# Designing an antibody against a ketoreductase domain

The chemical problem at this site is to cover small hydrophobic patches while satisfying the charges around them. The target, a ketoreductase (KR) domain-containing protein from Actinomycetes, presents valines, a leucine and a tryptophan among acidic and basic side chains on neighbouring helices, strands and loops.

Target sequence: MKHTIVMTGASRGIGNIAAVRMLRDTEDMHLVVTTRNRGDDLVAQLVRDSGNRQVSWVDAELSSLSSIRSAAAEIAHRLDSGLLPR

Starting antibody Fv: VH: QVQLKESGPDLVQPSQTLSLTCTVSGFPLKFYAFHWVRQPPGKGLEWVGTLSNEDEPDYNSALKSRLSISRDTSKNQVFLKLSSLETEDTAMYYCTRDVSSNSSFSFMGYWGQGTSVTVSS VL: DIQMTQTTSSLSASLGDRVTFSCRASQDILGFLNWYQQKPDGTVKLLIFYDDELLSGVPSRFSGSGSGTDYSLTIANLEQEDFATYFCQQYLGGKLTFGSGTKLEIK

This is the structural model for those sequences.
Amino acid sequence: MKHTIVMTGASRGIGNIAAVRMLRDTEDMHLVVTTRNRGDDLVAQLVRDSGNRQVSWVDAELSSLSSIRSAAAEIAHRLDSGLLPR
Amino acid sequence: QVQLKESGPDLVQPSQTLSLTCTVSGFPLKFYAFHWVRQPPGKGLEWVGTLSNEDEPDYNSALKSRLSISRDTSKNQVFLKLSSLETEDTAMYYCTRDVSSNSSFSFMGYWGQGTSVTVSS
Amino acid sequence: DIQMTQTTSSLSASLGDRVTFSCRASQDILGFLNWYQQKPDGTVKLLIFYDDELLSGVPSRFSGSGSGTDYSLTIANLEQEDFATYFCQQYLGGKLTFGSGTKLEIK
């Protein structure tokens, strides 16, 4: 049974290390990481370092309530359309 | 219910600017990213460019100096402008909607029927 | 830019056959690959995303596989509507590229 985890702070430092370890150690999840811009390079790095491609990104500026709401709406759409596990 | 329809001139001359419009319905345009894809006669599909839901464009490197993609959300329209036309720009042009807002998946889930453009003198 | 190569331009097959389409990337694309079908009338639809995930409504006779630089699409038990052109498309990084397409023809 898969489920979705949304994670902030995965782009650098301890958060990135934690994201890689979560992806290595957990088979039953899809990880959505928040980024301020395009996350293609971050997702590629997470896949390379973990061997797990169950990861995607969503654009979110965490200092902006409207951006956070837009990111939540995107994640809800992905869940409703089957792109992400419930 | 999701519909995309491309429109514009079917015959244009070299050195002119191509202007295409994609009119959409059945979904909120502002939520999604859009792509333009073209197919020269007898050839394969070529990505032209993408416009994110925040109007951030990304263009094919070979075309970017001549290319502009934009939208007007109040009119449910997405636009393509390609300047300094060459005969090699002759193609079927497709408007596509991504499944997501920012092309993080780059899944062209919905396609228009295409519009044929011939560049000839 | 990442180049996608589909070396076979056309395949011939009969109803009920099993066919496999090949696609090669110029570098490791980590499974970030989609497959599209273009009917003879020009209509295009997405079939497979993430290399091997079928879009809702796509028949189970379609399947994808691959890793690294080498990917394939397989259709089992060909039906009349399956005779079309098939394109792979990579989405690693920001610049999207398609393969040149493989046309599936009767016989």

All structures and binding effects here are computed estimates, and none has been tested experimentally. HC and LC mark the antibody's heavy and light chains, each numbered sequentially, and residues without a prefix belong to the target. Each round is compared with the incumbent, the best design up to that point.

## CDR-H3 and the flanking loops

Round 1 combines HC N102→R in CDR-H3 with LC L30→V in CDR-L1, and the design ranks lower. In the incumbent, HC N102 rests against W57, while LC L30 covers the helical patch formed by A44, V47 and R48. The variant cannot be placed reliably, so there are no new contacts to show which substitution is responsible.

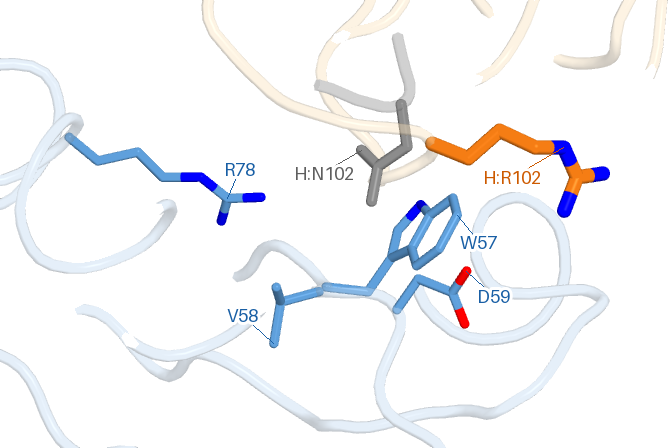
HC N102→R near target W57, V58, D59 and R78, with the old side chain gray, the new one orange and target residues blue. The close-ups each come from a single predicted structure, whose polar contacts are dashed; the description keeps to bonds found in a majority of the models.

Round 2 pairs HC N102→R with HC K30→T in CDR-H1, and computed binding stays about level. The arginine trades the W57 contact for one with D59, hydrogen-bonding to its backbone. HC position 30 makes no lasting contact in either form. Arginine thus seems tolerable at HC 102, which casts some suspicion on the valine in round 1.

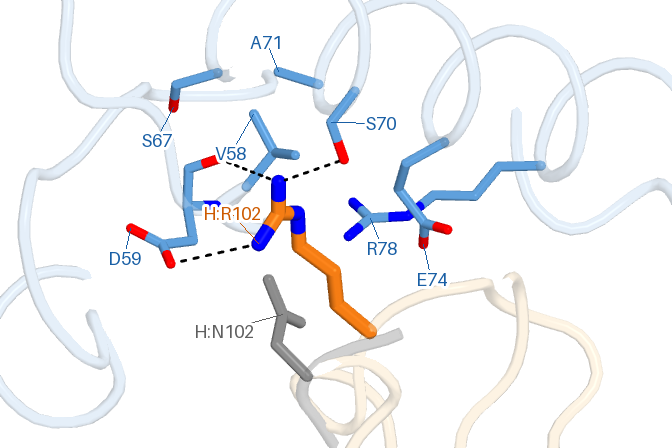
HC N102→R with target V58, D59, S67, S70, A71, E74 and R78.

In round 3, HC F31→Y in CDR-H1 and LC G93→L in CDR-L3 leave the ranking essentially unchanged. Neither aromatic residue engages the target steadily. The glycine only grazes D40, whereas the leucine lies against D41. A hydrocarbon side chain offers little to a carboxylate, which may be why the added contact brings no gain.

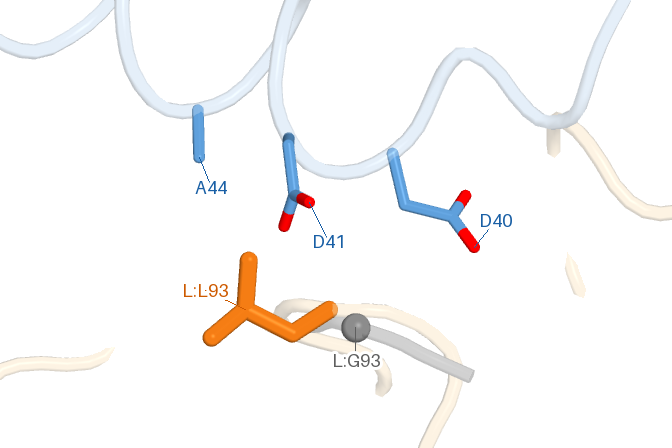
LC G93→L beside target D40, D41 and A44.

Round 4 tries HC F105→E in CDR-H3 and LC Y50→Q in CDR-L2, with no appreciable effect on predicted binding. The phenylalanine lies against S56 and R78; the glutamate hydrogen-bonds to S56 and forms a salt bridge with R78. At LC 50, a hydrogen bond from the binder's backbone to R53 gives way to one with the backbone of R53. Meanwhile HC S104 loses its bond to R78, so the changes may simply offset each other.

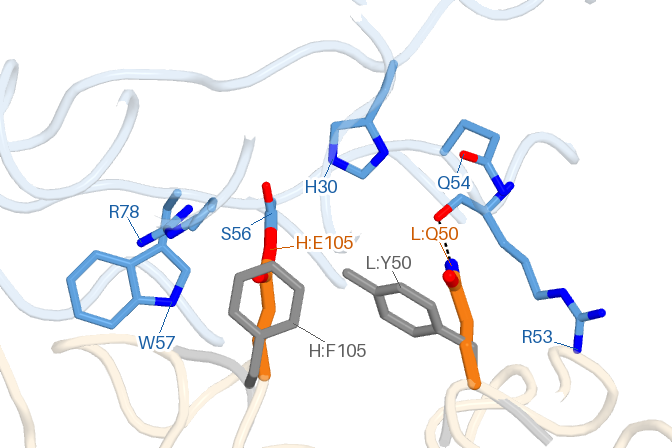
HC F105→E and LC Y50→Q among target H30, R53, Q54, S56, W57 and R78.

## Around the helices bearing E74 and V47

Round 5 introduces HC Y32→L in CDR-H1 and HC S101→N in CDR-H3, a pair that is expected to hurt. The tyrosine sits against H77, and the serine holds E74 through both backbone and side chain. Losing the ring or crowding the serine's position could each matter, but the model finds no dependable arrangement from which to judge.

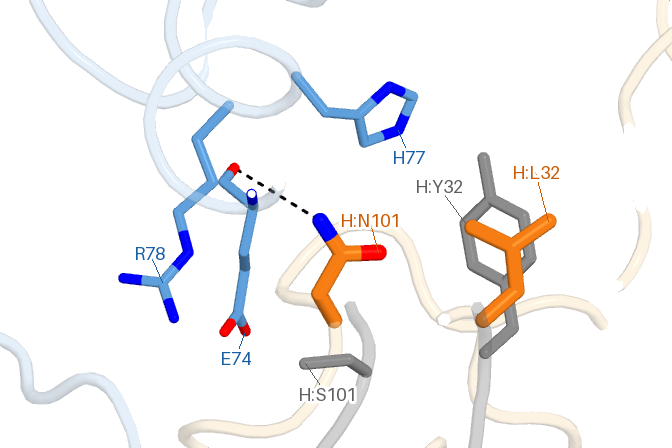
HC S101→N and HC Y32→L near target E74, H77 and R78.

With HC S101→D and LC L30→V in round 6, computed binding goes down. Aspartate would bring a negative charge to where serine bonds with E74, and valine shortens the side chain over A44, V47 and R48. Repulsion is a plausible cause, although the variant's placement is too uncertain to confirm it. The starting design remains the incumbent.

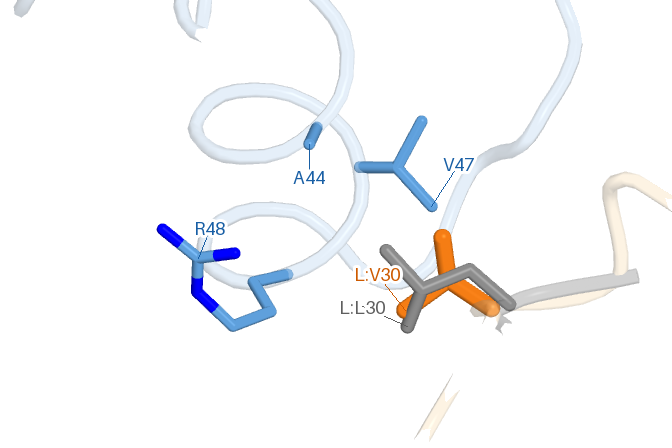
LC L30→V facing target A44, V47 and R48.

## The stretch from D40 to D59

Round 7 makes HC F105→R and, in CDR-L1, LC G31→Y, and the design ranks far higher. Where the glycine only brushes R53, the tyrosine lies against both V47 and R53. Its ring suits a valine and the long arm of an arginine. The new HC R105 gives up the phenylalanine's contacts with S56 and R78 and only skims D40 and W57.

The whole antibody also shifts. LC F32 reaches D40, and LC Y50 settles against R53 and bonds to its backbone. HC V99 lets go of H77 and L83, and HC S104 loses its bond to the W57 backbone. The tyrosine looks the likelier contributor, but removing HC F105 may permit the shift. Both substitutions enter the new incumbent.

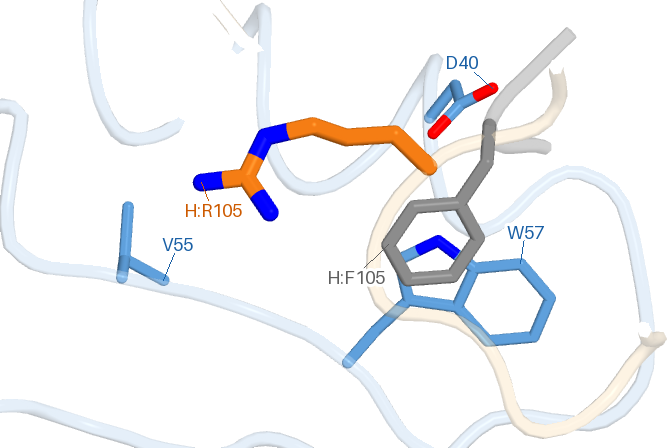
HC F105→R with target D40, V55 and W57, the old binder superimposed on the new pose.

Round 8 tests LC F32→H in CDR-L1 with LC G93→R, and the modelled interface deteriorates sharply. The phenylalanine covers D40, V43 and A44, while the glycine just reaches D41. Histidine is a smaller, more polar ring and arginine adds considerable bulk, but with no credible pose for the variant, the cause stays open.

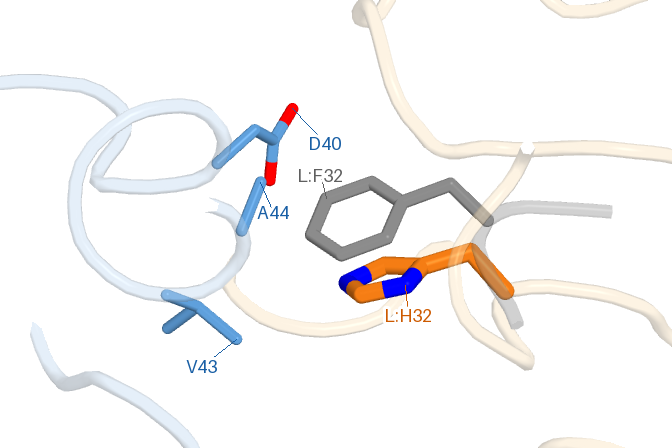
LC F32→H beside target D40, V43 and A44.

Round 9 joins HC E54→N in CDR-H2 to LC L30→V, and the result is expected to be a stronger binder. The glutamate, close to the like-charged D59 in the starting pose, forms a salt bridge with R36 in the incumbent. The neutral asparagine instead hydrogen-bonds to D59. HC N102 also gains bonds to S70 and the D59 backbone, including a backbone-to-backbone pairing.

Valine retains the leucine's contacts with A44, V47 and R48, so it is acceptable in this setting despite rounds 1 and 6. The gain probably arises around D59, although neither substitution is tested alone. Both are carried forward.

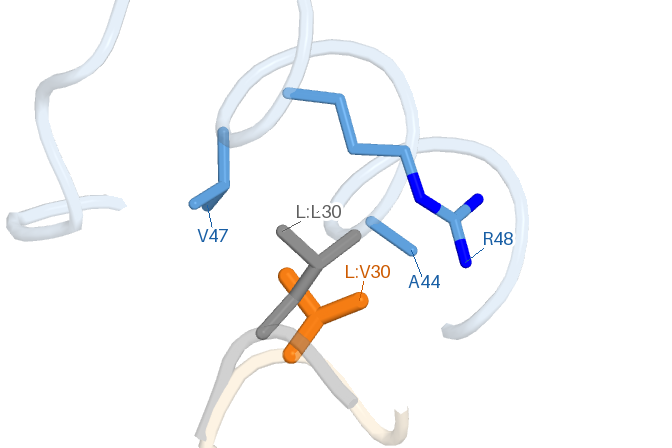
LC L30→V against target A44, V47 and R48.

## CDR-H3 and CDR-L3

Round 10 brings HC S101→G together with LC G93→R, and the design ranks lower. Glycine keeps the backbone bond to E74 but loses the one made by the serine hydroxyl. The arginine, replacing a glycine that grazes R38, forms a salt bridge with D41 and bonds to the D40 backbone. HC F31 also comes to rest on A73, E74 and H77. However, HC N54 loses D59, and HC N102 loses its S70 bond and its backbone pairing with D59. Those losses appear to outweigh the new charge pair.

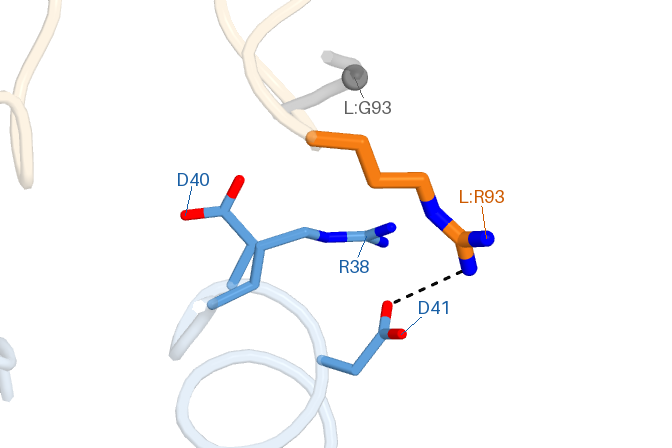
LC G93→R with target R38, D40 and D41, the old binder overlaid on the new pose.

Round 11 changes CDR-L3 with LC L92→Q and LC G94→R, and predicted binding falls. The leucine's backbone bonds to R38, whereas the glutamine has only glancing contact with D40, D41 and A44. The arginine presses against R38, which the glycine hardly reaches, and the like charges probably repel. HC N102 gains contact with D59 but loses its S70 bond, while HC S103 leaves W57 and LC F32 leaves A44.

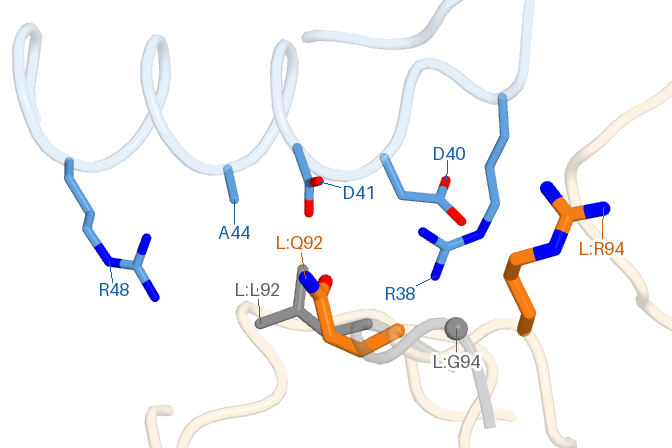
LC L92→Q and LC G94→R near target R38, D40, D41, A44 and R48.

In round 12, HC S100→N in CDR-H3 and LC Y91→L in CDR-L3 give what is expected to be a weaker binder. The serine hydrogen-bonds to E74, but the larger asparagine only brushes E74 and L83. LC 91 stays at the fringe of D40 either way, and HC S104 replaces HC S103 against W57. The lost E74 bond is the most evident cost, and moving HC R105 away from the like-charged R78 apparently does not compensate.

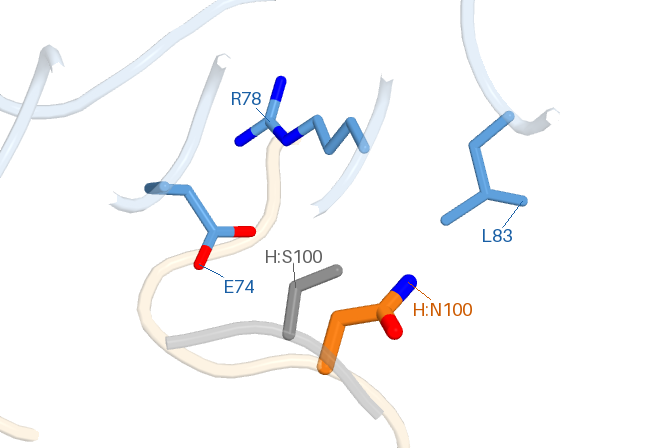
HC S100→N near target E74, R78 and L83.

## Around D40, R53 and D59

Round 13 applies HC N102→K and LC Y31→D, and computed binding drops steeply. The asparagine ties together S70 and the D59 backbone and touches E74, while the tyrosine covers V47 and R53. Aspartate might pair with R53 but could hardly replace a ring over valine. The variant has no trustworthy pose, so the loss cannot be divided between the two.

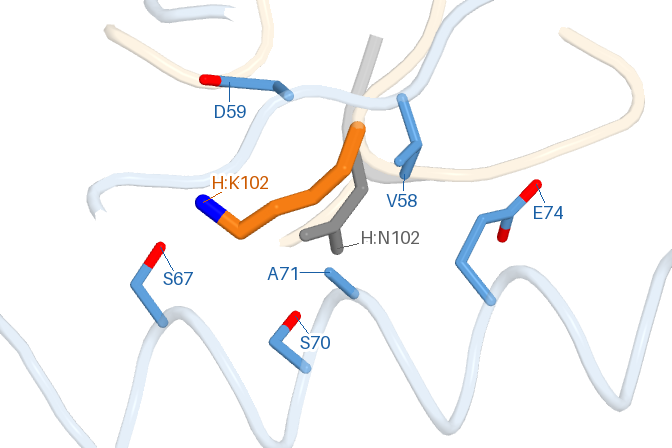
HC N102→K with target V58, D59, S67, S70, A71 and E74.

Round 14 couples LC F32→Q with LC E53→K in CDR-L2, and the modelled interface improves. Glutamine gives up the ring's contacts with V43 and A44 but stays against D40 and hydrogen-bonds to its backbone. Its flexible amide may manage what the histidine of round 8 could not. The lysine replaces a glutamate with no steady contact and sits near the target's R53, a like-charge pairing that does not explain a gain.

Elsewhere, HC S103 exchanges its nonpolar contact with W57 for hydrogen bonds to the W57 backbone and R78, and HC S106 bonds to D40. HC S101 releases E74, so that attachment seems dispensable here. This design becomes the incumbent.

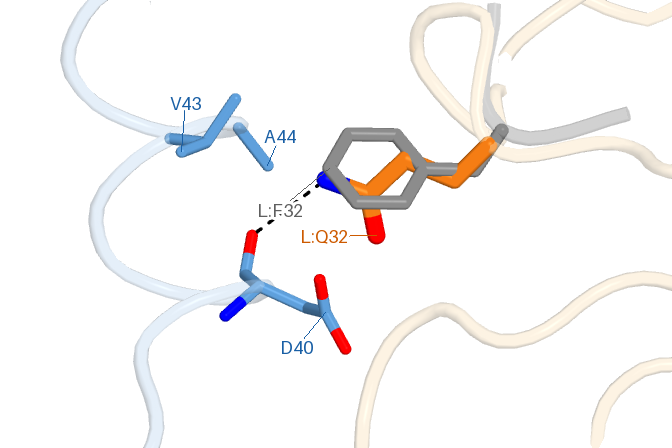
LC F32→Q beside target D40, V43 and A44.

Round 15 alters CDR-L2 with LC D51→L and LC D52→E, and the design ranks far lower. Both aspartates form salt bridges with R53, and LC D51 also lies against it. Leucine removes a charge and glutamate lengthens the reach of the other. Disrupted recognition of R53 is a reasonable inference, though the model cannot settle on a position for this variant.

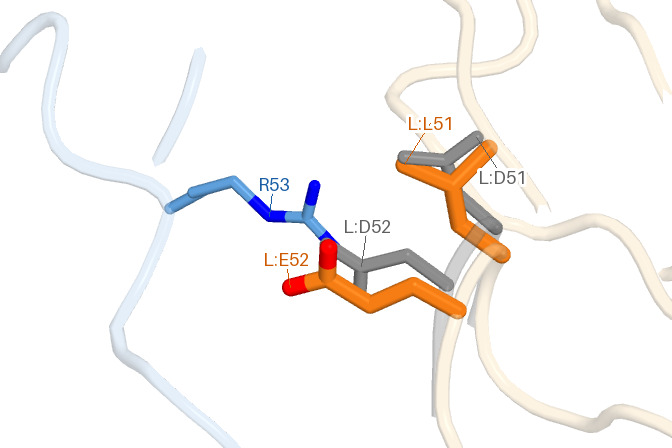
LC D52→E and LC D51→L beside target R53, the variant superimposed on the earlier design's pose.

Round 16 makes HC N102→R and HC S106→N in CDR-H3, and the ranking holds roughly steady. Arginine keeps a bond to S70 but loses those to the D59 backbone. Asparagine loses the serine's bond to D40 and only skims R38 and D40. Hydrogen bonds from HC S103 and LC G93 also disappear, while HC S103 meets D59 and HC R105 meets W57, close to R78. The contacts do not explain why so little changes overall, and the incumbent stays.

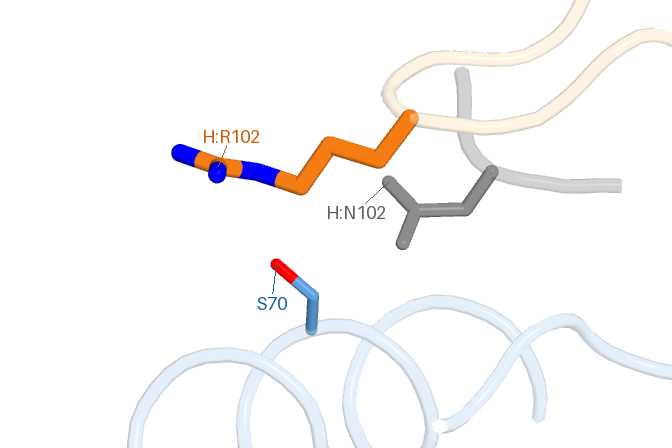
HC N102→R near target S70, the old binder overlaid on the new pose.

## The resulting interface

The best design is that of round 14, carrying HC E54→N, HC F105→R, LC L30→V, LC G31→Y, LC F32→Q and LC E53→K. It ranks far higher than the start, with moderate confidence in its predicted interface.

Final antibody Fv: VH: QVQLKESGPDLVQPSQTLSLTCTVSGFPLKFYAFHWVRQPPGKGLEWVGTLSNNDEPDYNSALKSRLSISRDTSKNQVFLKLSSLETEDTAMYYCTRDVSSNSSRSFMGYWGQGTSVTVSS VL: DIQMTQTTSSLSASLGDRVTFSCRASQDIVYQLNWYQQKPDGTVKLLIFYDDKLLSGVPSRFSGSGSGTDYSLTIANLEQEDFATYFCQQYLGGKLTFGSGTKLEIK

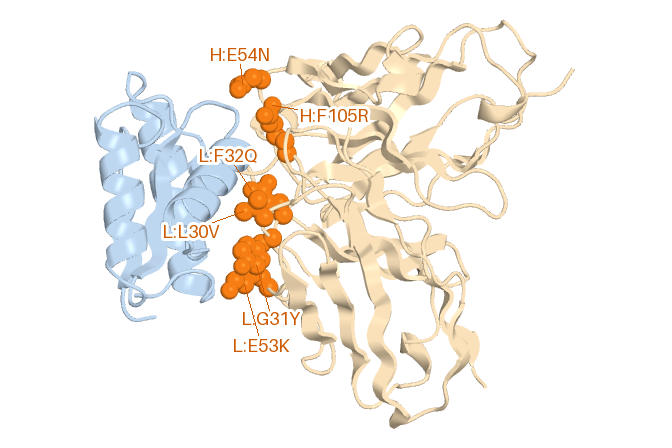
The final complex, with the target pale blue, the binder pale orange and side chains that differ from the start as orange spheres.

## What this target wants

The predictions favor a light chain that surrounds R53, with aspartates at LC 51 and 52 and tyrosines at LC 31 and 50. LC Y31 also covers V47, beside a small aliphatic residue at LC 30 over A44, V47 and R48. Framework residue LC F49 rests on L83.

The rest of the site favors mostly neutral hydrogen-bonding groups: glutamine at LC 32 and serine at HC 106 for D40, serine at HC 103 for R78 and the W57 backbone, and asparagine at HC 102 for S70 and the D59 backbone. Arginine at HC 102 can be tolerated but shows no advantage. HC N54 and HC R105 arrive with improvements, yet neither holds a steady contact in the final model.

The predictions argue against stripping the ring or acids from around R53, placing arginine at LC 93 or 94, and replacing the serines at HC 100 and 101. Every substitution is tested with a partner, so these preferences are inferences, and a new salt bridge is worth judging by what it displaces elsewhere.